# Fitting a helical minibinder to an SRPBCC family protein

How do you cover a greasy surface that is interrupted by exposed backbone and bordered by charges? Burying hydrocarbon is favorable, but a polar group that loses its water usually needs a new partner. This site on an SRPBCC family protein from Actinomycetota poses that problem to a 71-residue minibinder.

Target: MIFEHWGSTDEEAKEALPGDGLVGDPAFSATRSITISAPPDEVFRWVAQLGFGRAGWYSYDLIDNFGRKSATMLHPEWAVHSVGDVVPGGPINFSVREIDAPNHLVLELSSARHSPRLTFTMTYVLRPIGDSTRLISRVRSGLRAPFGTILLRSTLGPGDGVMLRRQLLGIKERAEHHSQ

Starting binder: SDDLKDIIRLLLQYVLMQIKAIKIEIKEIKEEMEEDDDDDDDELEEEIEELEEQVSRLERTSNVLILILNQ

Modelled complex:
């Protein structure tokens, strides 16, 4: 499927990342990566302010941000800092499960209505490469239900990469312009 | 159960979001082709075809999810 593993190497796709253990037998797992000409602490600030009513998602604003433009500036008041902090998603929310700034952030779908059946995590790993950053994004999901694997693969697989590719490009554009 | 149907509604919402995002991407690629009368049109047409196939898969999935929810 187009952009399902966009920008990642085989080594990155196989590598264990923070948060992988939150979804022990994933029906869906996808790793995308991008190199950003900005230091990890700069890139992390853009990631840490994600969310509806905050910076948005740097993707398709009409769809995932209800028409509001994603931020073009850093807003420290919107940044997550600690385990348990909330990243608003609109009708759904994410909770910070791990954070080690500027190295990684692990978000998990927070919903008592859907737990324990549905698990969904978003992991961002930032690695320095000289003066640049390798940003690795991983989504993992599981569903404990009849035909749950088929259901997740048919719903998350086809187009998730289109939205995530745009997000990574949006982070790159912002971080590179700001760090100039 | 109601719990499973709530999950299916959430997944359906995400499928519909993906369809809209891909359609926006297709529109943007087509606008680029109209503005740039150049040699890259064949590569852009291949990308559009792949995106249209993904939309078709997602539309079929959405129809199945709607049928399940109406049970």

Every structure and outcome here is computed, and no affinity has been measured. Each design mutates the running best, and its mutations carry forward only if it improves the prediction.

## D3E, Q13N and Q18A

The binder's D3 forms a salt bridge with target R117, Q13 grazes P91, and Q18 hydrogen-bonds to the backbone of T155, G159 and D160. What would you expect D3E, Q13N and Q18A to do to binding?

Probably nothing: the prediction hardly moves. E3 keeps the bridge and adds a hydrogen bond to target S115, while A18 loses the backbone bonds. Those may be dispensable, or the changes may cancel.

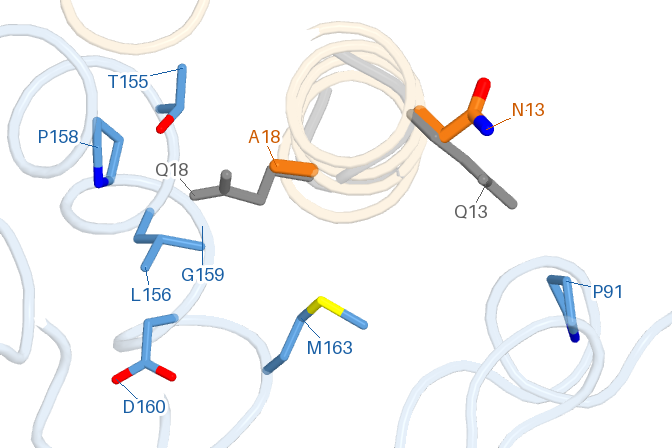
Q18A and Q13N, with old side chains gray, new ones orange, and target residues including P91, G159 and D160 blue. These views use one predicted model apiece and draw its polar contacts as dashes; the text goes by what most predictions agree on, which may be fewer bonds.

## Q54N

Binder Q54 touches target I2 and P158, hydrogen-bonding to the latter's backbone. True or false: Q54N would favor binding.

True, by prediction, and it joins the running best. N54 keeps the P158 bond and releases I2, while binder E47 and L51 meet target F3. The shorter amide may let the second helix settle better.

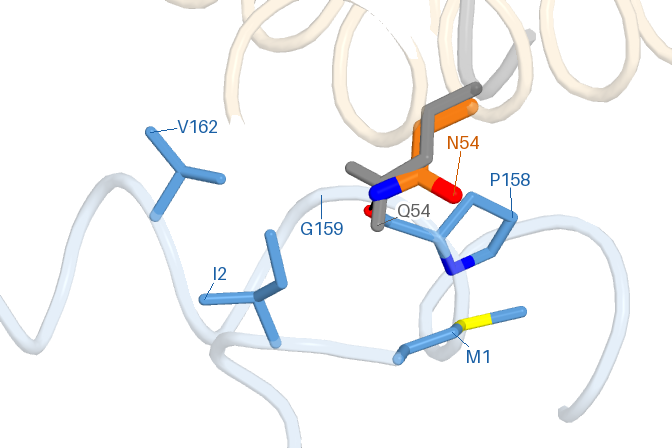
Q54N near target I2 and P158.

## L51A

Binder L51 now rests on target F3. Is L51A good or bad for binding?

Bad, the prediction says. Alanine makes no steady contact, and binder E47 also leaves F3. Leucine's bulk probably supports this hydrophobic patch.

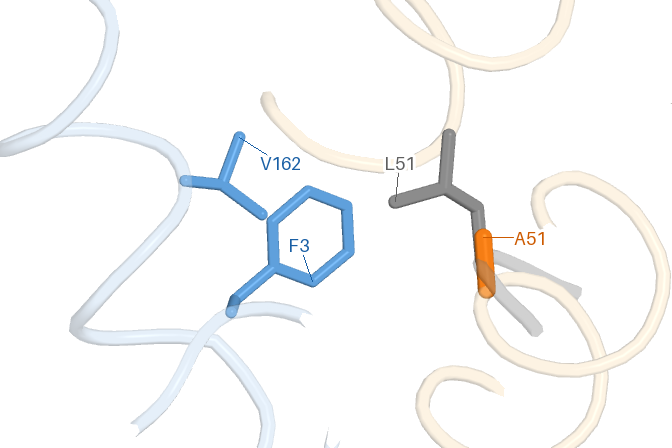
L51A beside target F3 and V162.

## L4M

Binder L4 only brushes target A145. How would L4M affect complex formation?

It is predicted to make little difference. Methionine reaches target R117 and A145, but binder E47 loses F3. An added contact need not be a net gain.

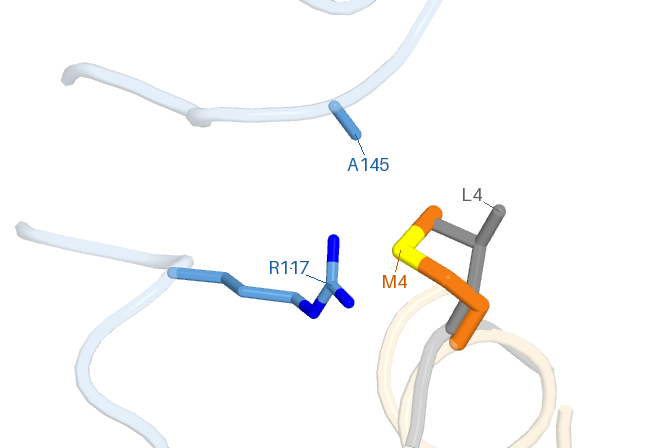
L4M with target R117 and A145.

## Q18K, A21W and N54F

Binder Q18 and N54 hydrogen-bond to target backbone, and A21 sits against target Y60. What might Q18K, A21W and N54F do to binding strength?

They are predicted to weaken it greatly, and no reliable bound arrangement emerges. Crowding or a buried lysine charge could be responsible, but the mutations cannot be separated.

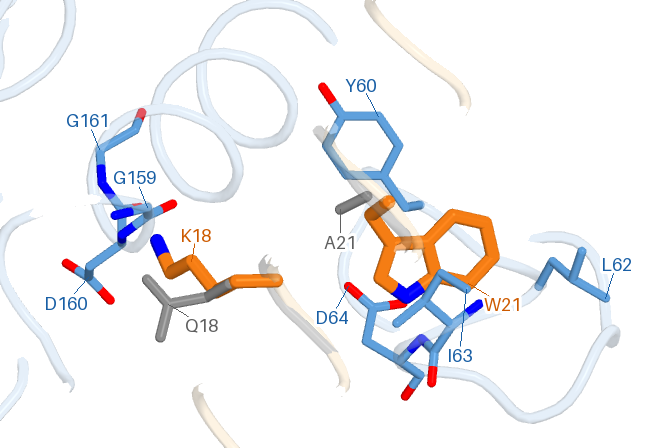
Q18K and A21W laid onto the earlier design's pose, near target Y60, I63 and D160.

## D3E

In the running best, D3 just skims target R113 and R117. True or false: D3E alone would favor binding.

False; predicted binding is about the same. The longer glutamate forms a salt bridge with R117, but competition from water may leave that pairing worth little.

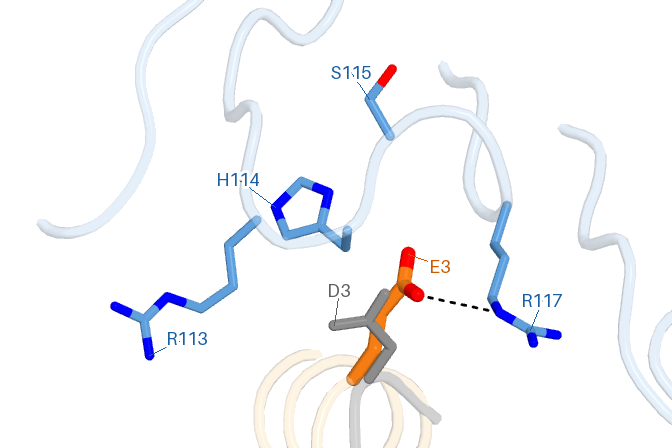
D3E near target R113 and R117.

## D6E, E50A and L58F

Binder D6 grazes target R113 and H114, E50 lies against M1 and I2, and L58 touches P158. Are D6E, E50A and L58F good or bad for binding?

Bad, as modelled. F58 spreads across target T155, P158 and G159, but E6 and A50 make no steady contact. Losing E50's hold on the target's N-terminus may cost more than the ring adds.

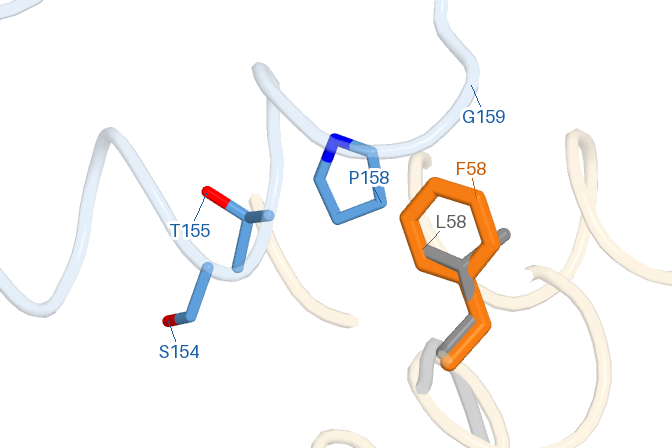
L58F with target T155, P158 and G159.

## L4F, V15G and A21Y

Binder L4 brushes target A145, V15 rests on T155, and A21 on Y60. What do you predict for complex formation with L4F, V15G and A21Y?

It is predicted to be strongly disfavored. Y21 gains contacts, including a hydrogen bond to target D64, and F4 meets A145, but G15 loses T155. Glycine may destabilize the helix, or tyrosine may be too large here.

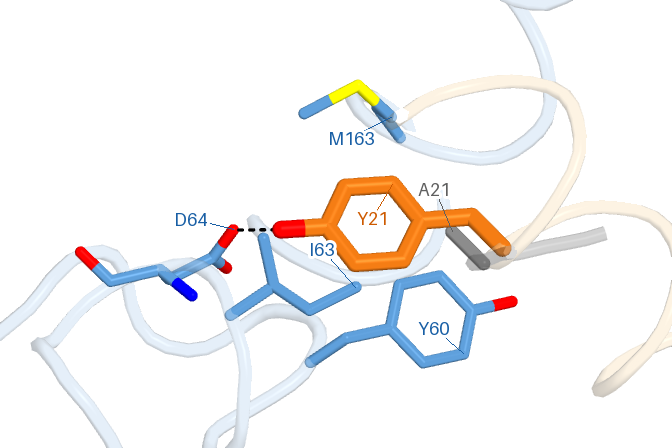
A21Y among target Y60, I63, D64 and M163.

## I22E, I24V and T61Y

Binder I22 touches target V162, I24 spans Y60 and I63, and T61 meets S154. What would you expect from I22E, I24V and T61Y?

Predicted binding is much weaker. V24 loses I63, while E22 and Y61 keep their partners. Pressing a carboxylate against the nonpolar V162 is one plausible cost.

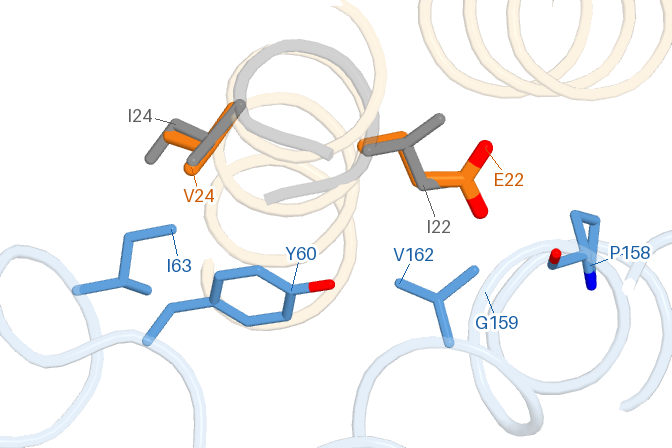
I22E and I24V near target Y60, I63 and V162.

## L4V, L11R and R57Y

Binder L4 skims target A145, L11 nestles against L151, L152 and T155, and R57 touches M1. True or false: L4V, L11R and R57Y would favor binding.

False; they are predicted to disfavor it heavily, with no trustworthy placement of the binder. Arginine's charge among the target's leucines is a reasonable suspect, though it is not tested alone.

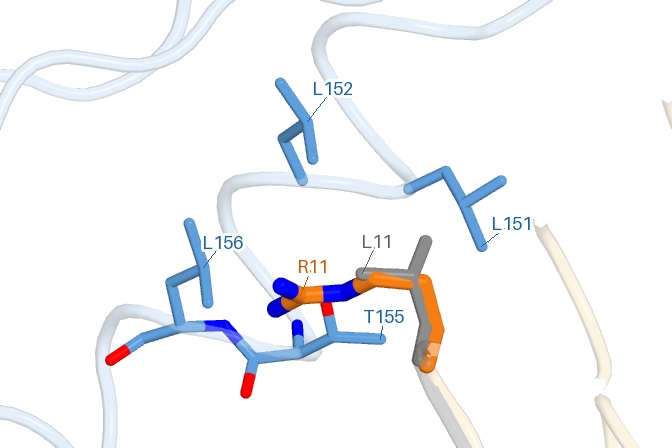
L11R laid onto the earlier design's pose, beside target L151, L152 and T155.

## D3E, K20A and L65Y

Binder D3 lightly touches target R113 and R117, K20 leans on I63, and L65 grazes L151 and T155. Good or bad for binding: D3E, K20A and L65Y?

Good, by prediction, and all three enter the running best. Y65 hydrogen-bonds to target T155 and the L151 backbone, A20 keeps I63, and E3 engages S115 and R117. Since D3E alone changes little, the gain probably involves Y65, A20 or the combination.

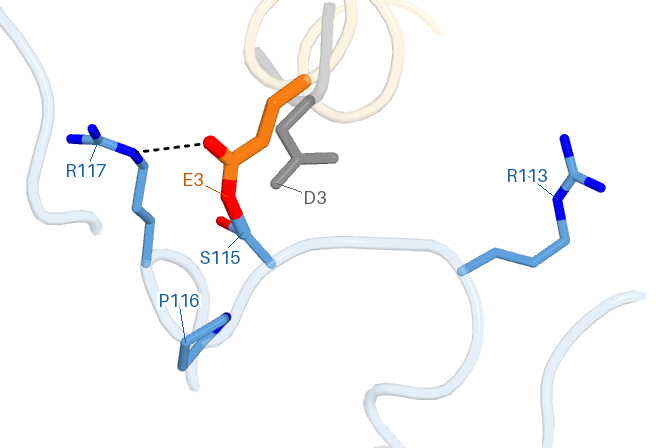
D3E beside target S115 and R117.

## Q13S, V15T and L51A

Binder Q13 brushes target P91, V15 touches T155, and L51 now spans F3 and V162. What should Q13S, V15T and L51A do to binding?

They are predicted to weaken it. All three positions retain faint contact at most. The result fits the earlier cost of L51A alone, though the others may contribute.

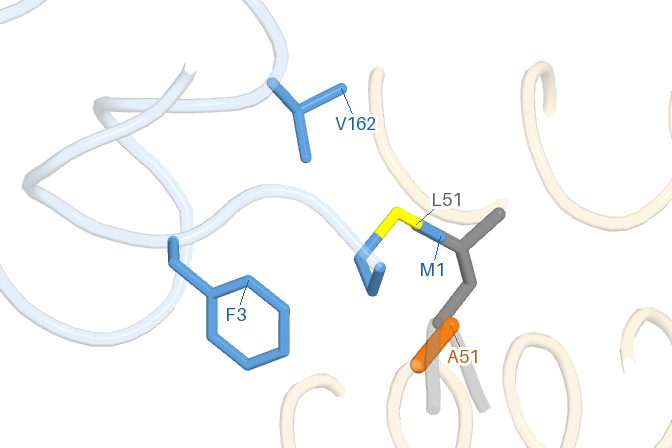
L51A near target M1, F3 and V162.

## Q18N, E50W and Y65M

Binder Q18 bonds to target backbone at T155 and D160, E50 covers M1 through F3, and Y65 bonds to L151 and T155. True or false: Q18N, E50W and Y65M would favor binding.

False; modelled binding is far worse. N18, W50 and M65 touch target G159, F3 and T155 respectively, but none makes a hydrogen bond to the target. Losing these polar anchors together probably matters.

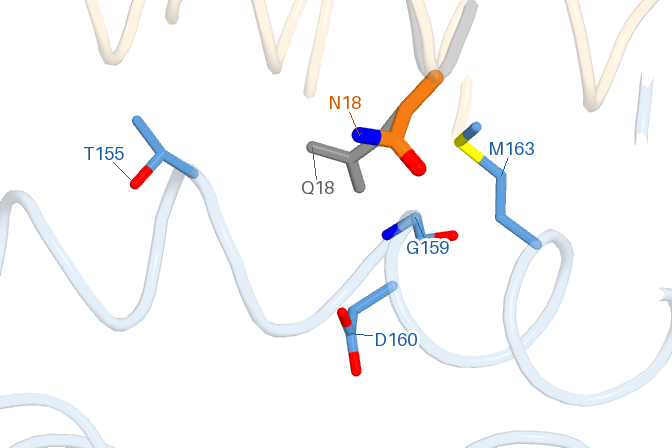
Q18N with target T155, G159 and D160.

## L11K, E25D and Y65Q

Binder L11 touches target T155, E25 pairs with R165 and R166 and hydrogen-bonds to Y60, and Y65 holds L151 and T155. How would complex formation respond to L11K, E25D and Y65Q?

It is predicted to suffer greatly, and the binder sits differently. K11 pairs with target D160, D25 only grazes R117, and Q65 has no steady partner. The new salt bridge apparently cannot replace the original fit.

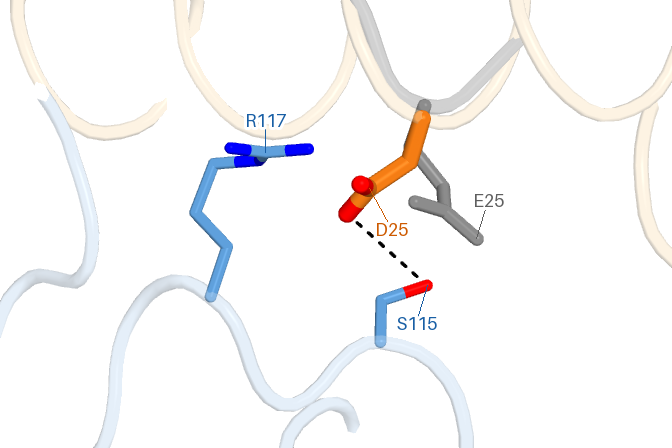
E25D near target S115 and R117, with the old binder laid onto the new pose.

## L11R, E25L and E50L

Binder L11 rests on target T155, E25 bridges R165 and R166, and E50 bonds to the I2 backbone. What would you expect from L11R, E25L and E50L?

Binding is predicted to be far weaker, with no dependable bound structure. Adding charge at a nonpolar position while removing it beside the arginines probably mismatches both patches.

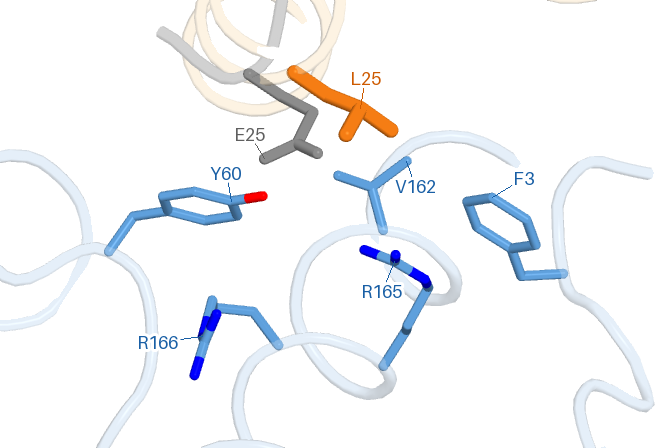
E25L with target Y60, R165 and R166.

## L10Y, A21I and L51A

Binder L10 touches target I92, A21 meets Y60 and M163, and L51 covers F3 and V162. True or false: L10Y, A21I and L51A would favor binding.

False; the prediction is much worse. Y10 adds target H114 and L118, and I21 adds I63 and V162, but A51 loses its partners. Beyond the cost of L51A, the larger residues may wedge the first helix out of position.

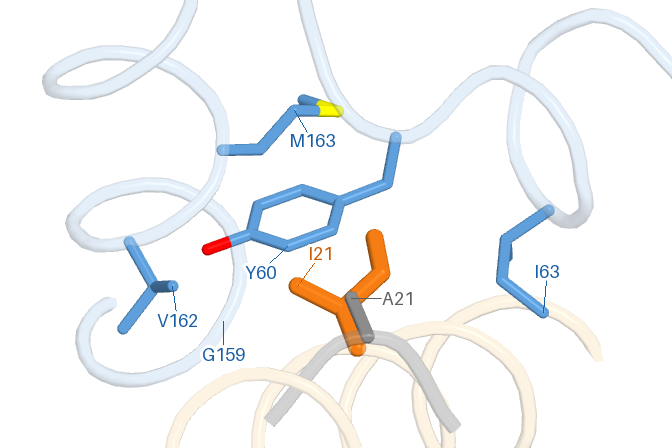
A21I among target Y60, I63, V162 and M163.

## E3S, I22Q and E47N

Binder E3 engages target S115 and R117, I22 touches V162, and E47 meets F3 and pairs with R165. Are E3S, I22Q and E47N good or bad for binding?

Bad, as computed. Q22 gains a hydrogen bond to the target's P158 backbone and N47 touches I2 and F3, but both salt bridges disappear. Their loss, or a polar group against V162, may explain the decline.

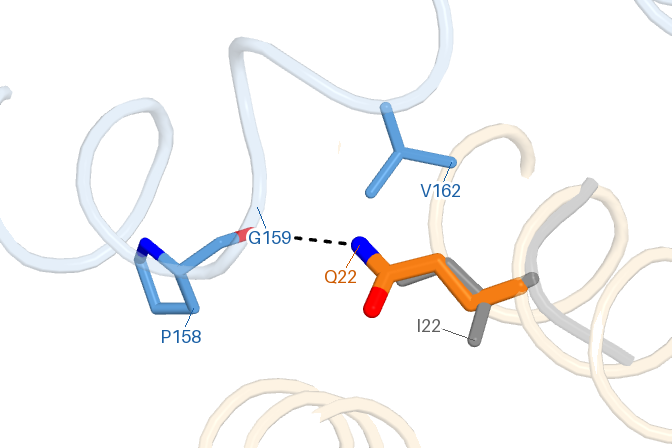
I22Q near target P158 and V162.

## What this target wants

The overall best design carries D3E, K20A, Q54N and L65Y, and its predicted binding is far better than that of the start.

Final binder: SDELKDIIRLLLQYVLMQIAAIKIEIKEIKEEMEEDDDDDDDELEEEIEELEENVSRLERTSNVYILILNQ

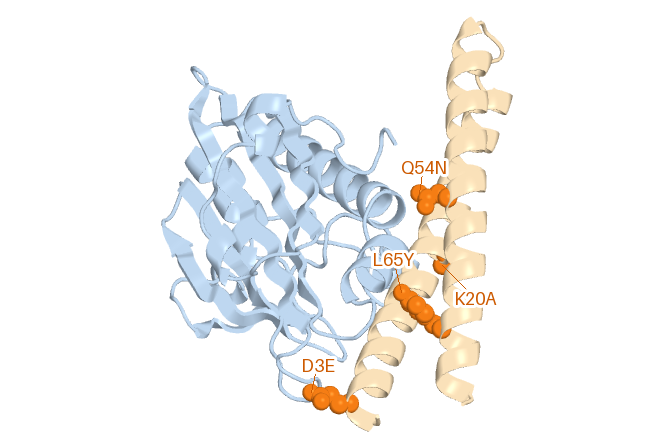
The final complex, with the target pale blue, the binder pale orange, and side chains that differ from the start as orange spheres.

The predictions favor a largely nonpolar face on the binder's first helix: I7 against target L118 and L143, L11 and V15 against T155, Y14 against L156 and M163, and I22 against V162. A small A21 and a full-sized I24 sit beside target Y60. Acidic binder residues meet the arginines, with E3 at R117 and E25, E28 and E47 around R165 and R166.

On the second helix, the clearest preferences, each tested alone, are leucine over alanine at 51, against target F3, and asparagine over glutamine at 54, by the P158 backbone. Binder E50 and Y65 combine packing with hydrogen bonds to target backbone, though their support comes from grouped mutations.

With the same caveat, the predictions argue against positive charge at binder position 11, glycine at 15, bulk at 21, polar residues at 22, and shortening or removing the acid at 25. They favor matching each patch's chemistry over simply adding contacts.